The target was a gp53-like domain-containing protein from Enterobacteriaceae, possibly a single domain of it. The site was a patch of strands, loops and short helical turns, and the binder was an antibody Fv, numbered sequentially along its heavy and light chains. Every structure and every effect on binding described here came from computation, not from experiment.

Target sequence: LAAASGVLSNSGWAKFPLIGGITLIAQWGRWEGGVTSTTYKCDITFPVVFPAACFGVYSSAGVRASDYDYVPVYRTLRQAVSIGYPTKTGVNAQFFLDDTLPGNSRMFTWFAIGY

Starting design: VH: EVQLVQSGPELKKPGASVKVSCKASGYTLNKGTLNWVRQAPGQGLEWMGWIYLRYSKTTYADDFKGRFVFSLDTSVSTAYLQISSLKAEDTAVYYCERIYDGSNWGQGTLVTVSS VL: DIQVTQSPSSLSASVGDRVTITCITSTDIGHNLNWYQQKPGKVPKLLISGANQLEPGVPSRFSGSGSGTDFTLTISSLQPEDVATYYCLQHYGKPYTFGQGTKVEIK

Structure prediction before any mutation:
Amino acid sequence: LAAASGVLSNSGWAKFPLIGGITLIAQWGRWEGGVTSTTYKCDITFPVVFPAACFGVYSSAGVRASDYDYVPVYRTLRQAVSIGYPTKTGVNAQFFLDDTLPGNSRMFTWFAIGY
Amino acid sequence: EVQLVQSGPELKKPGASVKVSCKASGYTLNKGTLNWVRQAPGQGLEWMGWIYLRYSKTTYADDFKGRFVFSLDTSVSTAYLQISSLKAEDTAVYYCERIYDGSNWGQGTLVTVSS
Amino acid sequence: DIQVTQSPSSLSASVGDRVTITCITSTDIGHNLNWYQQKPGKVPKLLISGANQLEPGVPSRFSGSGSGTDFTLTISSLQPEDVATYYCLQHYGKPYTFGQGTKVEIK
């Protein structure tokens, strides 16, 4: 098998060659910002293009750890990310919040897998 | 039609105190963030701090710790900025700004401190 | 404190010109940058939040770009009503800091 390759950072990717000439690709990212609205467009562009298909995109909404001092926001406020139908290059997404947080507390992470 | 209405202009002598009010019409101040921003005559904008409305949690920029106090009375939908031991350099327009599904600014309150 | 260096401090351009204003921050702030417009004698108005998200009611000739440390506000075709001072604000780290402002005028 060919060797695996990738870029390992907060927004990155890894390629895993498989038997039969197929390469499995995992990709991920982190979005931080956006505090003025209870809804945000946060569309995702993948670091690399999936040559054939994206099997799915998975996400988790969160807060930056330093904001625990404001009240345990992750325990008291609801937040969600809606993920649309993925393409080879990305997916539309929208962030939903119960309330705005002071400053920079909004974050979500995502990962995608395909080939 | 959400509006923030601030109290009127104040003329004060050095050493006095002033209390600026910022009243919300049409809703209760219990979601989002209320910022206080000042603008000295002919100068740029300066962030003073905020109150996170849901939990009444205040944060002050270092230059505004001590003499500047933010408070909130949700029963009358009004936020307050109190400045004690006024100095000539406190002469400025003081704005309140609420961030919740956008940004709403009060009209500003001119505080003039002169002998 | 996170320093925000806004440039230029002023500019003069003709109606229809593309206008570009930049803010550079002393540390990576992700998308935690707002752009405000203050017309002469008026209160400030939020134009762009999250570095690139246009606020409701803001004309589409305004756009924001950048993340990390380098941020740009663009007015694609300057109009007479765009005469104002423009400020960026970083809201990643306390104290939040405004840029020094960019005064935009019509030639």

Each design was built on the best one so far, called the parent.

## Design 1

Heavy Tyr52→Asn, heavy Tyr55→Asn and light Ser49→Asp were made together. Tyr52 had packed on target Pro102, Tyr55 had lain against target Val71 and hydrogen-bonded to Thr76, and Ser49 had grazed target Thr36.

The variant was predicted to bind less strongly and was set aside. It could not be placed reliably on the target, perhaps because small polar side chains could not cover the nonpolar surface the two rings had occupied.

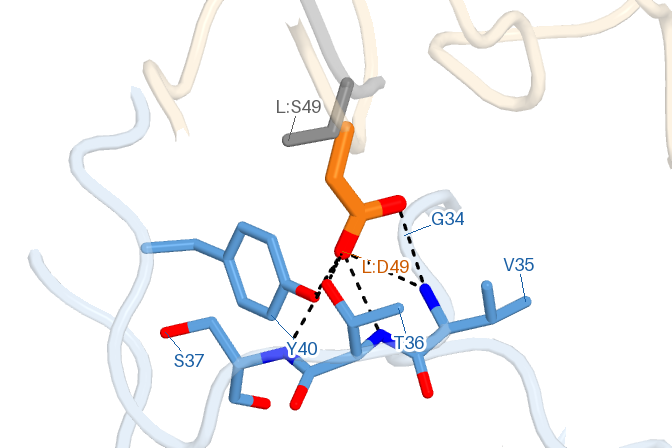
Light Ser49→Asp near target Val35, Thr36 and Tyr40, with the old side chain gray, the new one orange and the target's residues blue. Dashes in these pictures mark polar contacts in a single prediction; the description keeps to bonds found in a majority of the models.

## Design 2

The substitutions were heavy Lys31→Asp and Gly102→Thr. Lys31 had rested against target Asp99, and Gly102 had shared a backbone hydrogen bond with target Thr36.

Engineered into the parent, the pair loosened predicted binding and was dropped. No dependable model of the complex emerged. Repulsion between the new aspartate and target Asp99 was one plausible cause.

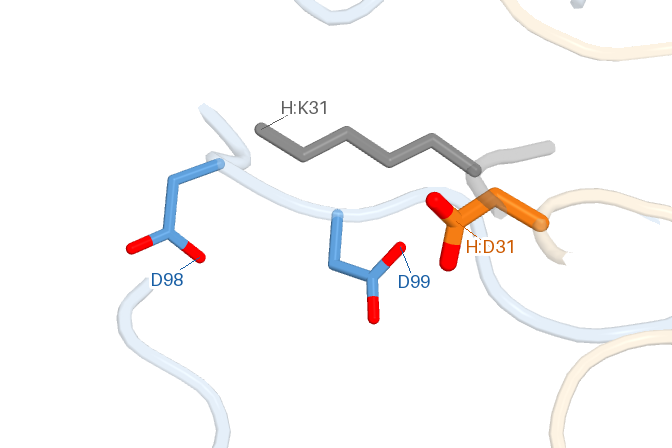
Heavy Lys31→Asp beside target Asp98 and Asp99.

## Design 3

This design combined heavy Thr33→Tyr, Tyr55→Arg and Tyr100→Pro. On the target, Thr33 had brushed the Thr100–Pro102 stretch, Tyr55 had contacted Val71 and Thr76, and Tyr100 had packed on Thr38 and Asp99.

Under these substitutions, the interface was expected to become weaker, so the parent stayed. The binding position was uncertain. Proline removed a broad packing surface and restricted the CDR-H3 backbone, either of which could have contributed.

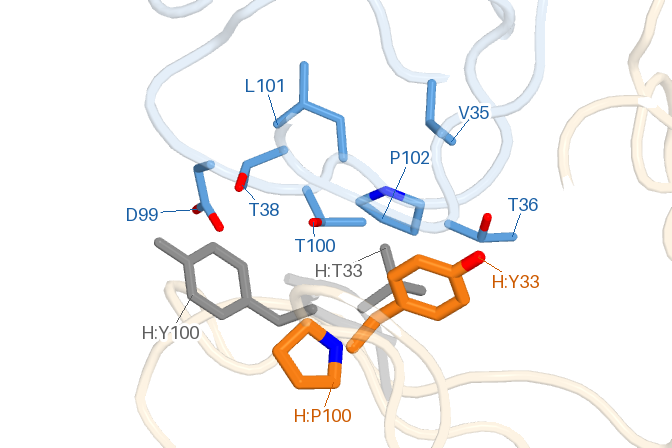
Heavy Tyr100→Pro and Thr33→Tyr near target Thr38, Asp99 and Pro102.

## Design 4

Heavy Thr33→Val came with light Glu55→Thr and Tyr96→Arg. Thr33 had only skimmed target Thr100–Pro102, while Glu55 had hydrogen-bonded to target Thr36 and Tyr96 to the backbone of target Gly103.

In the prediction, the variant engaged the target about as strongly as the parent, which was retained. Val33, similar in shape to threonine but nonpolar, packed on target Pro102, and light Gly50 and Gln53 gained contacts with target Tyr40 and Lys41. Both old hydrogen bonds disappeared, as did one from heavy Ile99 to target Thr100. Gains and losses may have cancelled.

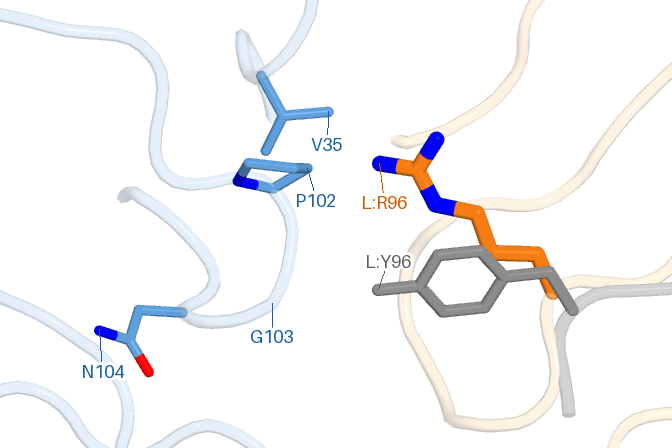
Light Tyr96→Arg near target Val35, Pro102 and Gly103.

## Design 5

Heavy Lys31→Leu, Arg54→Met and Tyr55→Arg were introduced. Lys31 had touched target Asp99, Arg54 had formed a salt bridge with it and packed on target Leu77, and Tyr55 had met target Val71 and Thr76.

The substitutions were predicted to impair binding and were discarded. The model gave no trustworthy contacts, but replacing both positive charges beside target Asp99 with nonpolar groups was a likely cost.

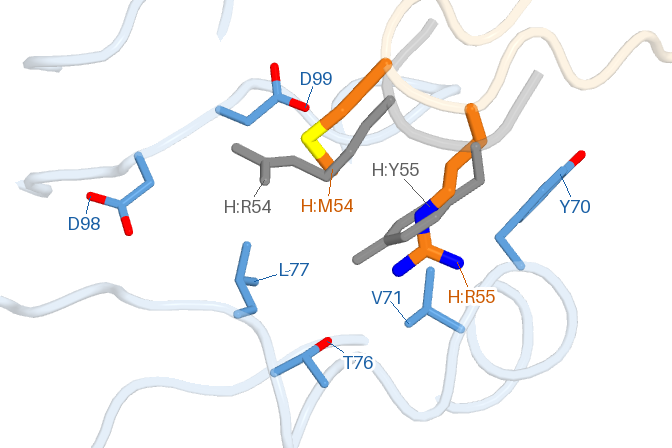
Heavy Arg54→Met and Tyr55→Arg near target Val71, Thr76, Leu77 and Asp99.

## Design 6

Heavy Gly32→Arg and Tyr100→Thr were combined with light Tyr96→Gly. The Gly32 backbone had hydrogen-bonded to target Asp99, Tyr100 had packed on target Thr38 and Asp99, and Tyr96 had bonded to the target Gly103 backbone.

Introducing them brought a decline in predicted binding, and the parent stood. The Fv found no clear position. Arginine may have crowded a close backbone approach, while the loss of two rings may have left gaps.

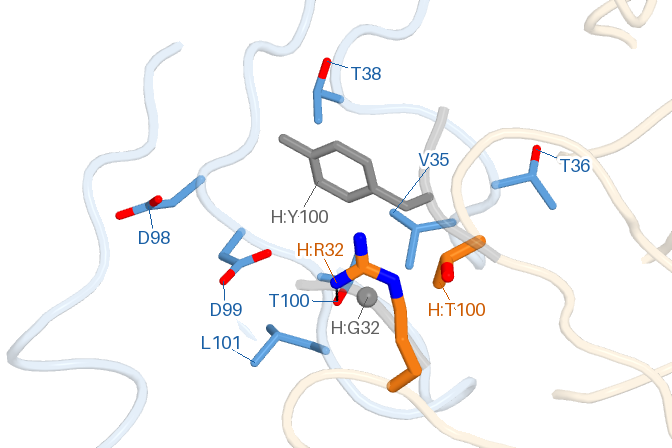
Heavy Tyr100→Thr and Gly32→Arg near target Thr38, Asp99 and Thr100.

## Design 7

The substitutions were heavy Arg54→Ile and Ile99→Pro. Arg54 had paired with target Asp99 and touched Leu77. Ile99 had packed on target Thr36 and hydrogen-bonded through its backbone to target Thr100.

This variant was expected to bind less strongly and was not kept. Its placement was unresolved. Isoleucine could not form the salt bridge, and proline may have distorted the base of CDR-H3.

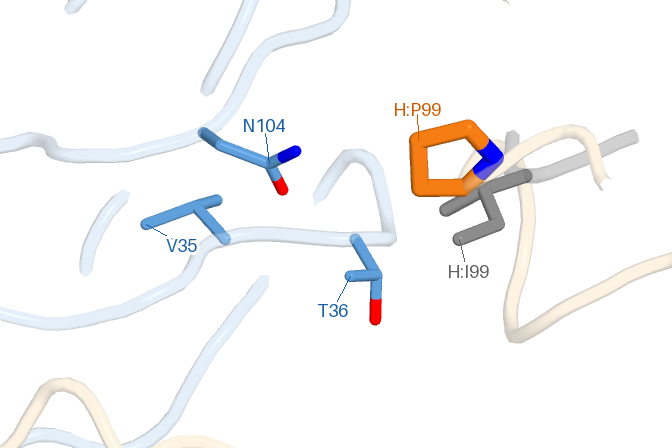
Heavy Ile99→Pro near target Val35, Thr36 and Asn104.

## Design 8

Heavy Gly102→Pro was joined by light Asn32→His and His91→Asn. Gly102 had bonded backbone to backbone with target Thr36, Asn32 had packed on target Gly33 and Asn104, and His91 had lightly touched target Gly103 and Asn104.

Engineered into the parent, the three tightened predicted binding, and the design became the new parent. His32 packed on target Glu32, Gly33 and Ser105 and hydrogen-bonded to the backbone of Gly33 and Gly34, while Asn91 bonded to the target Gly103 backbone. Heavy Pro102 made no lasting contact, and neighbouring heavy-chain contacts were rearranged. Glycines leave the backbone accessible, so polar partners for it plausibly outweighed the lost Thr36 bond, though no substitution was tested alone.

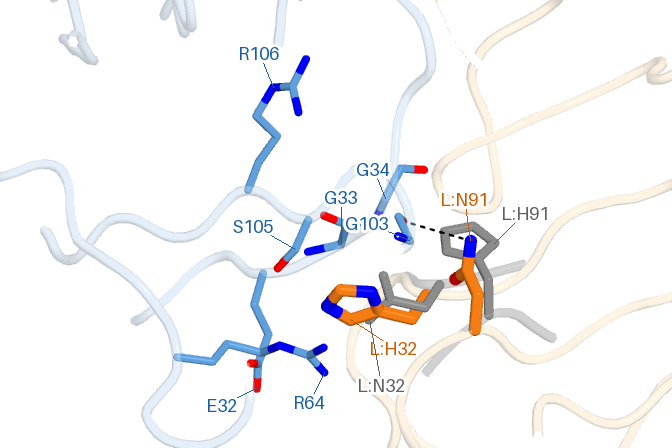
Light Asn32→His and His91→Asn near target Glu32, Gly33, Gly34, Gly103 and Ser105.

## Design 9

Heavy Tyr55→Leu was paired with light Ser49→Tyr. Tyr55 had packed on target Val71, and Ser49 had touched target Val35 and hydrogen-bonded to the Thr36 backbone.

Under this pair, the modelled interface became weaker, and the parent was kept. Leu55 packed on target Tyr70 and Val73, and Tyr49 on target Val35 and Thr36. The serine's hydrogen bond was gone, as was one from heavy Lys57 to the target Asp69 backbone. Added packing apparently did not repay those polar contacts.

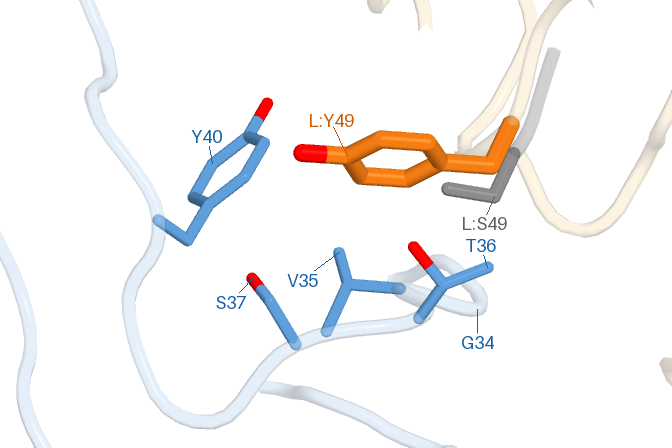
Light Ser49→Tyr beside target Val35, Thr36 and Tyr40.

## Design 10

This design carried heavy Lys31→Met, Trp50→Val and Tyr100→Gln. On the target, Lys31 had packed on Asp99, Trp50 on Tyr70 and Pro102, and Tyr100 on Thr38 and Thr100.

The variant was predicted to engage the target far less strongly than the parent and was dropped. No credible complex was obtained. Losing a positive charge and two aromatic side chains at once may have been too much, but their shares could not be separated.

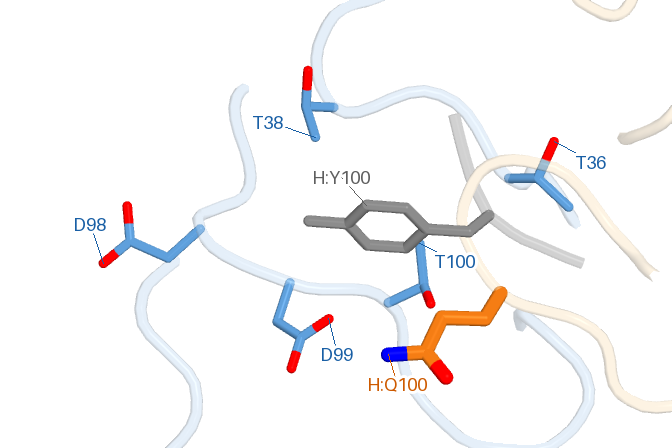
Heavy Tyr100→Gln near target Thr38, Asp99 and Thr100.

## Design 11

Heavy Thr33→Asp and Tyr52→Trp came with light Ser49→Ile. Thr33 had grazed target Thr100–Gly103. Tyr52 had packed on target Val71, Thr100 and Pro102 and bonded to the Thr100 backbone, and Ser49 had contacted target Val35 and Thr36.

These substitutions severely impaired computed binding and were not carried forward. The Fv could not be positioned with confidence. Two hydrogen-bonding hydroxyls gave way to bulkier groups, and the aspartate may have been buried without a countercharge.

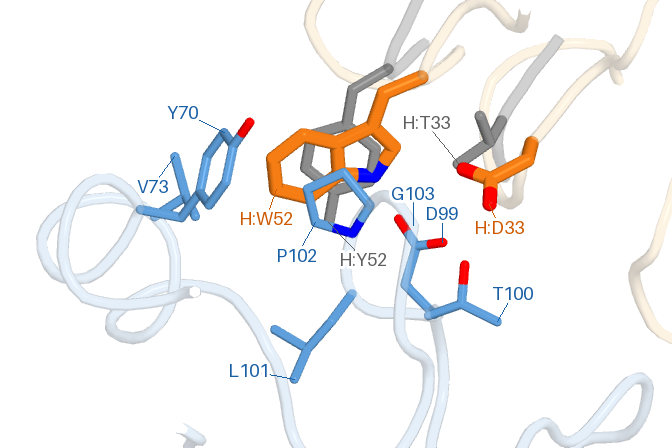
Heavy Tyr52→Trp and Thr33→Asp near target Tyr70, Thr100 and Pro102.

## Design 12

Heavy Trp50→Ile and Asp101→Glu were made with light Gln53→Asn. Trp50 had packed on target Tyr70 and Pro102, Asp101 had hydrogen-bonded to target Ser37 and the Thr38 backbone, and Gln53 had lain against target Val35 and Tyr40.

Introducing them gave an improvement in predicted binding, making this the parent. The Fv shifted, and Ile50 had no stable contact. The longer Glu101 packed on target Ser37 and Thr38 and bonded to both the side chain and backbone of Thr38. Asn53 packed on target Tyr40 and Lys41 and bonded to the Lys41 backbone.

Heavy Lys31 took over the salt bridge to target Asp99 from heavy Arg54, and heavy Gly32 bonded to the target Thr100 backbone as heavy Tyr52 let go of it. The gain may have come from this reseating as a whole.

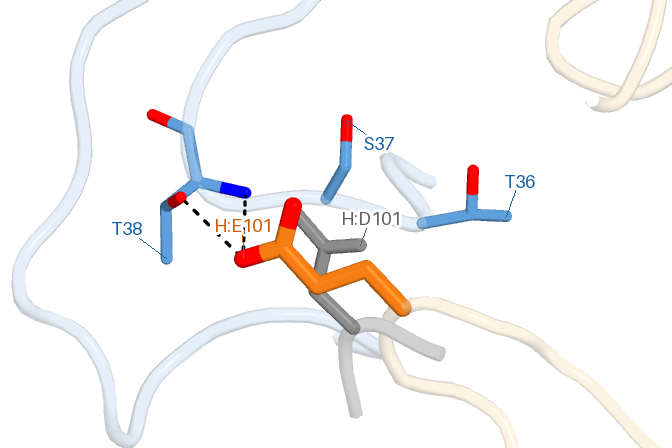
Heavy Asp101→Glu beside target Thr36, Ser37 and Thr38.

## Design 13

The substitutions were heavy Thr33→Ile, heavy Tyr100→Arg and light Ser49→Arg. Thr33 had packed on target Gly103. Tyr100 had packed on target Asp99 and Pro102 and bonded to the Asp99 backbone, and Ser49 had hydrogen-bonded to target Thr36 and Tyr40.

The variant was predicted to bind far less strongly, so the parent remained. No reliable arrangement was found. Arginine was likely too long for the serine's close-range bonds and a poor stand-in for the tyrosine ring.

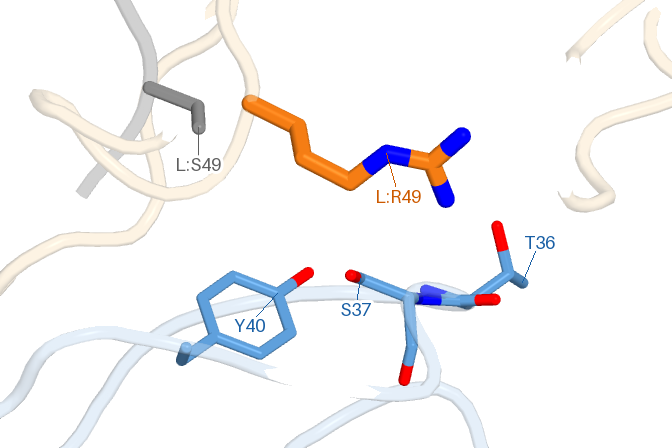
Light Ser49→Arg near target Thr36, Ser37 and Tyr40.

## Design 14

Heavy Tyr55→Phe was combined with light Gly30→Ser and Asn53→Val. Tyr55 had packed on target Tyr70 and Val71, Gly30 had brushed target Glu32, and Asn53 had packed on target Tyr40 and Lys41 and bonded to the Lys41 backbone.

Engineered into the parent, they greatly loosened predicted binding and were set aside. The Fv moved, placing Phe55 on target Pro72 and Val53 on target Val35 and Tyr40, without the Lys41 bond. Ser30 bonded to the target Glu32 backbone, but heavy Lys31 and Gly32 lost their salt bridge and backbone bond to target Asp99 and Thr100. Those anchors seemed to matter more than the new contacts.

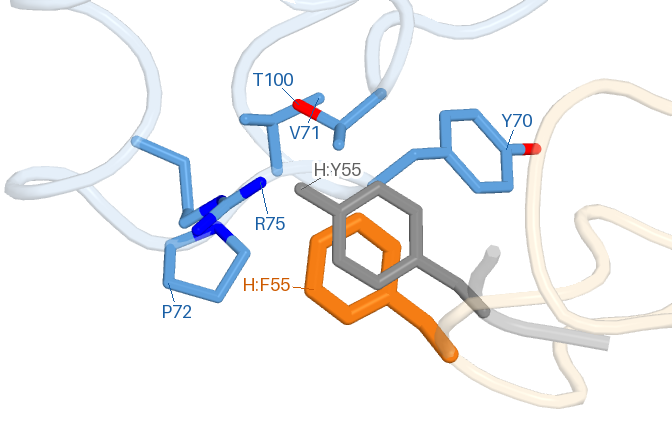
Heavy Tyr55→Phe near target Tyr70, Val71 and Pro72.

## Design 15

Heavy Lys57→Arg was paired with light Lys94→Arg. Lys57 had packed on target Tyr70, and Lys94 had formed a salt bridge with target Asp67.

Under these substitutions, the predicted interface became stronger, and the design replaced the parent. Both arginines packed on target Tyr70, with Arg57 bonding to the backbone of target Asp69 and Arg94 to that of target Ser66. Flat guanidinium groups can lie against a ring while donating hydrogen bonds, which may have more than offset the lost salt bridge.

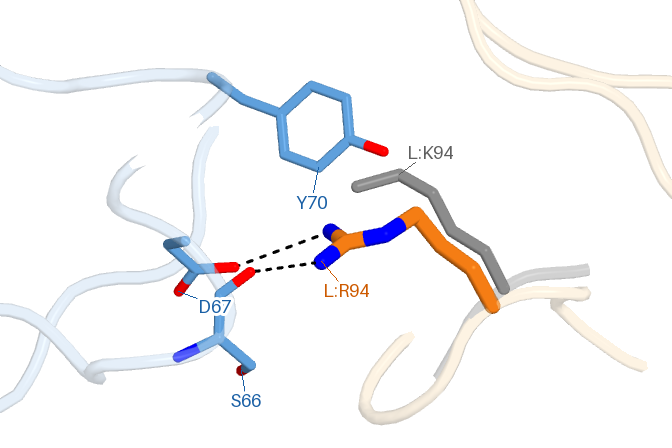
Light Lys94→Arg near target Ser66, Asp67 and Tyr70.

## Design 16

Heavy Tyr52→Trp and Tyr100→Phe came with light Tyr92→Thr. Tyr52 had packed on target Tyr70 and Asn104, and Tyr100 had packed on target Asp99 and Pro102 and bonded to the Asp99 backbone. Tyr92 had packed on target Arg64 and bonded to it through its own backbone.

The variant was expected to engage the target far less strongly than the parent and was discarded. Its position was poorly defined. Tryptophan's bulk, phenylalanine's missing hydroxyl and the loss of a ring against target Arg64 were all possible causes.

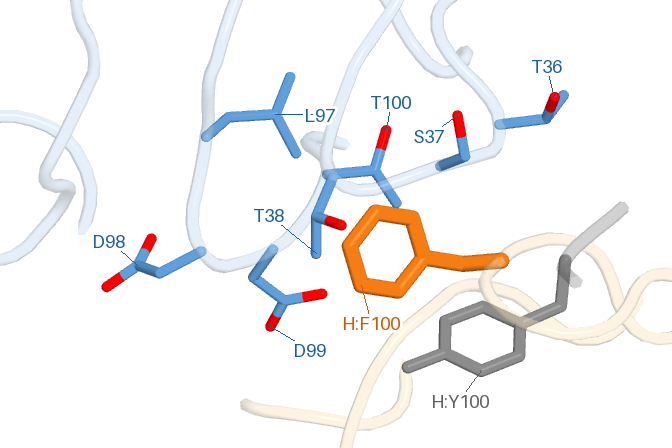
Heavy Tyr100→Phe near target Thr38, Asp99 and Thr100.

## Design 17

The substitutions were light Ser49→Thr and Asn53→Lys. Ser49 had hydrogen-bonded to target Thr36 and Tyr40, and Asn53 had packed on target Tyr40 and Lys41 and bonded to the Lys41 backbone.

The pair was predicted to impair binding sharply, and the parent stayed. No convincing complex was modelled. Threonine's extra methyl may have crowded a tight spot, or the new lysine may have repelled target Lys41.

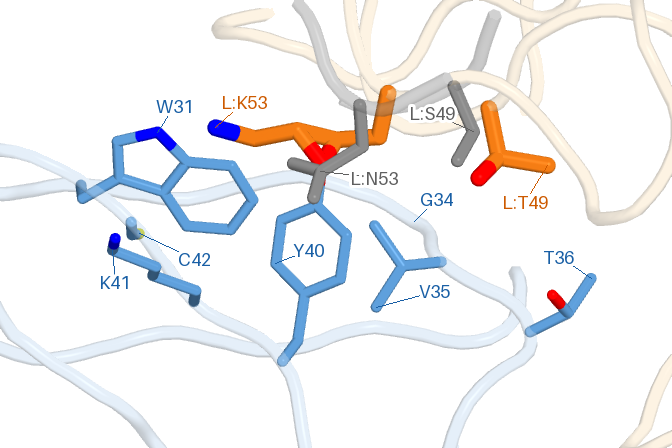
Light Asn53→Lys and Ser49→Thr near target Thr36, Tyr40 and Lys41.

## The best design and what the target favored

Design 15 was the best overall, with predicted binding far better than at the start and a moderately confident modelled interface. It carried heavy Trp50→Ile, Lys57→Arg, Asp101→Glu and Gly102→Pro, and light Asn32→His, Gln53→Asn, His91→Asn and Lys94→Arg.

Final design: VH: EVQLVQSGPELKKPGASVKVSCKASGYTLNKGTLNWVRQAPGQGLEWMGIIYLRYSRTTYADDFKGRFVFSLDTSVSTAYLQISSLKAEDTAVYYCERIYEPSNWGQGTLVTVSS VL: DIQVTQSPSSLSASVGDRVTITCITSTDIGHHLNWYQQKPGKVPKLLISGANNLEPGVPSRFSGSGSGTDFTLTISSLQPEDVATYYCLQNYGRPYTFGQGTKVEIK

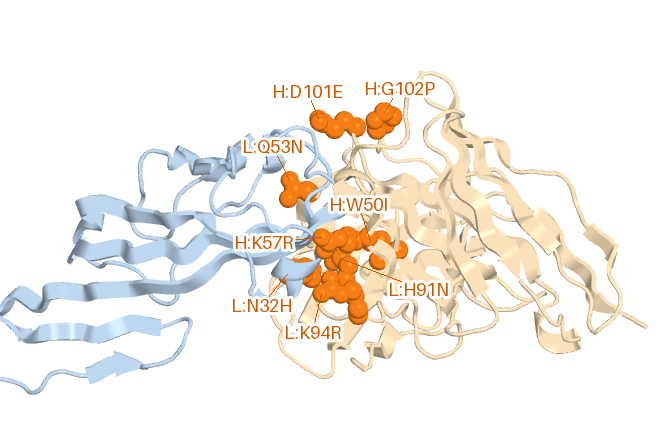
The whole final complex, with the target pale blue, the binder pale orange and side chains that differ from the start shown as orange spheres.

Because substitutions came in groups, the preferences at single positions remained inferences. Overall, the predictions favored polar side chains that could both pack and reach the target's exposed backbone. At the target's Asp99–Pro102 loop, they favored a positive charge at heavy 31, glycine at heavy 32 and tyrosine at heavy 100. Along target Thr36–Lys41, they favored isoleucine at heavy 99, glutamate at heavy 101, a small serine at light 49 and asparagine at light 53. Histidines at light 31 and 32 suited the target's Trp31–Gly33 strand. Arginines at heavy 57 and light 94, with heavy Tyr52, suited target Tyr70, while light Tyr92 covered target Arg64.

The predictions disfavored designs that removed the positive charge near target Asp99, enlarged light Ser49, or traded light Asn53 for a nonpolar or positive side chain. Every design that replaced heavy Tyr52, Tyr55 or Tyr100 also fared worse, although Tyr55 was not among the final contacts. Extra bulk or nonpolar packing was generally a poor exchange for a well-placed hydrogen bond.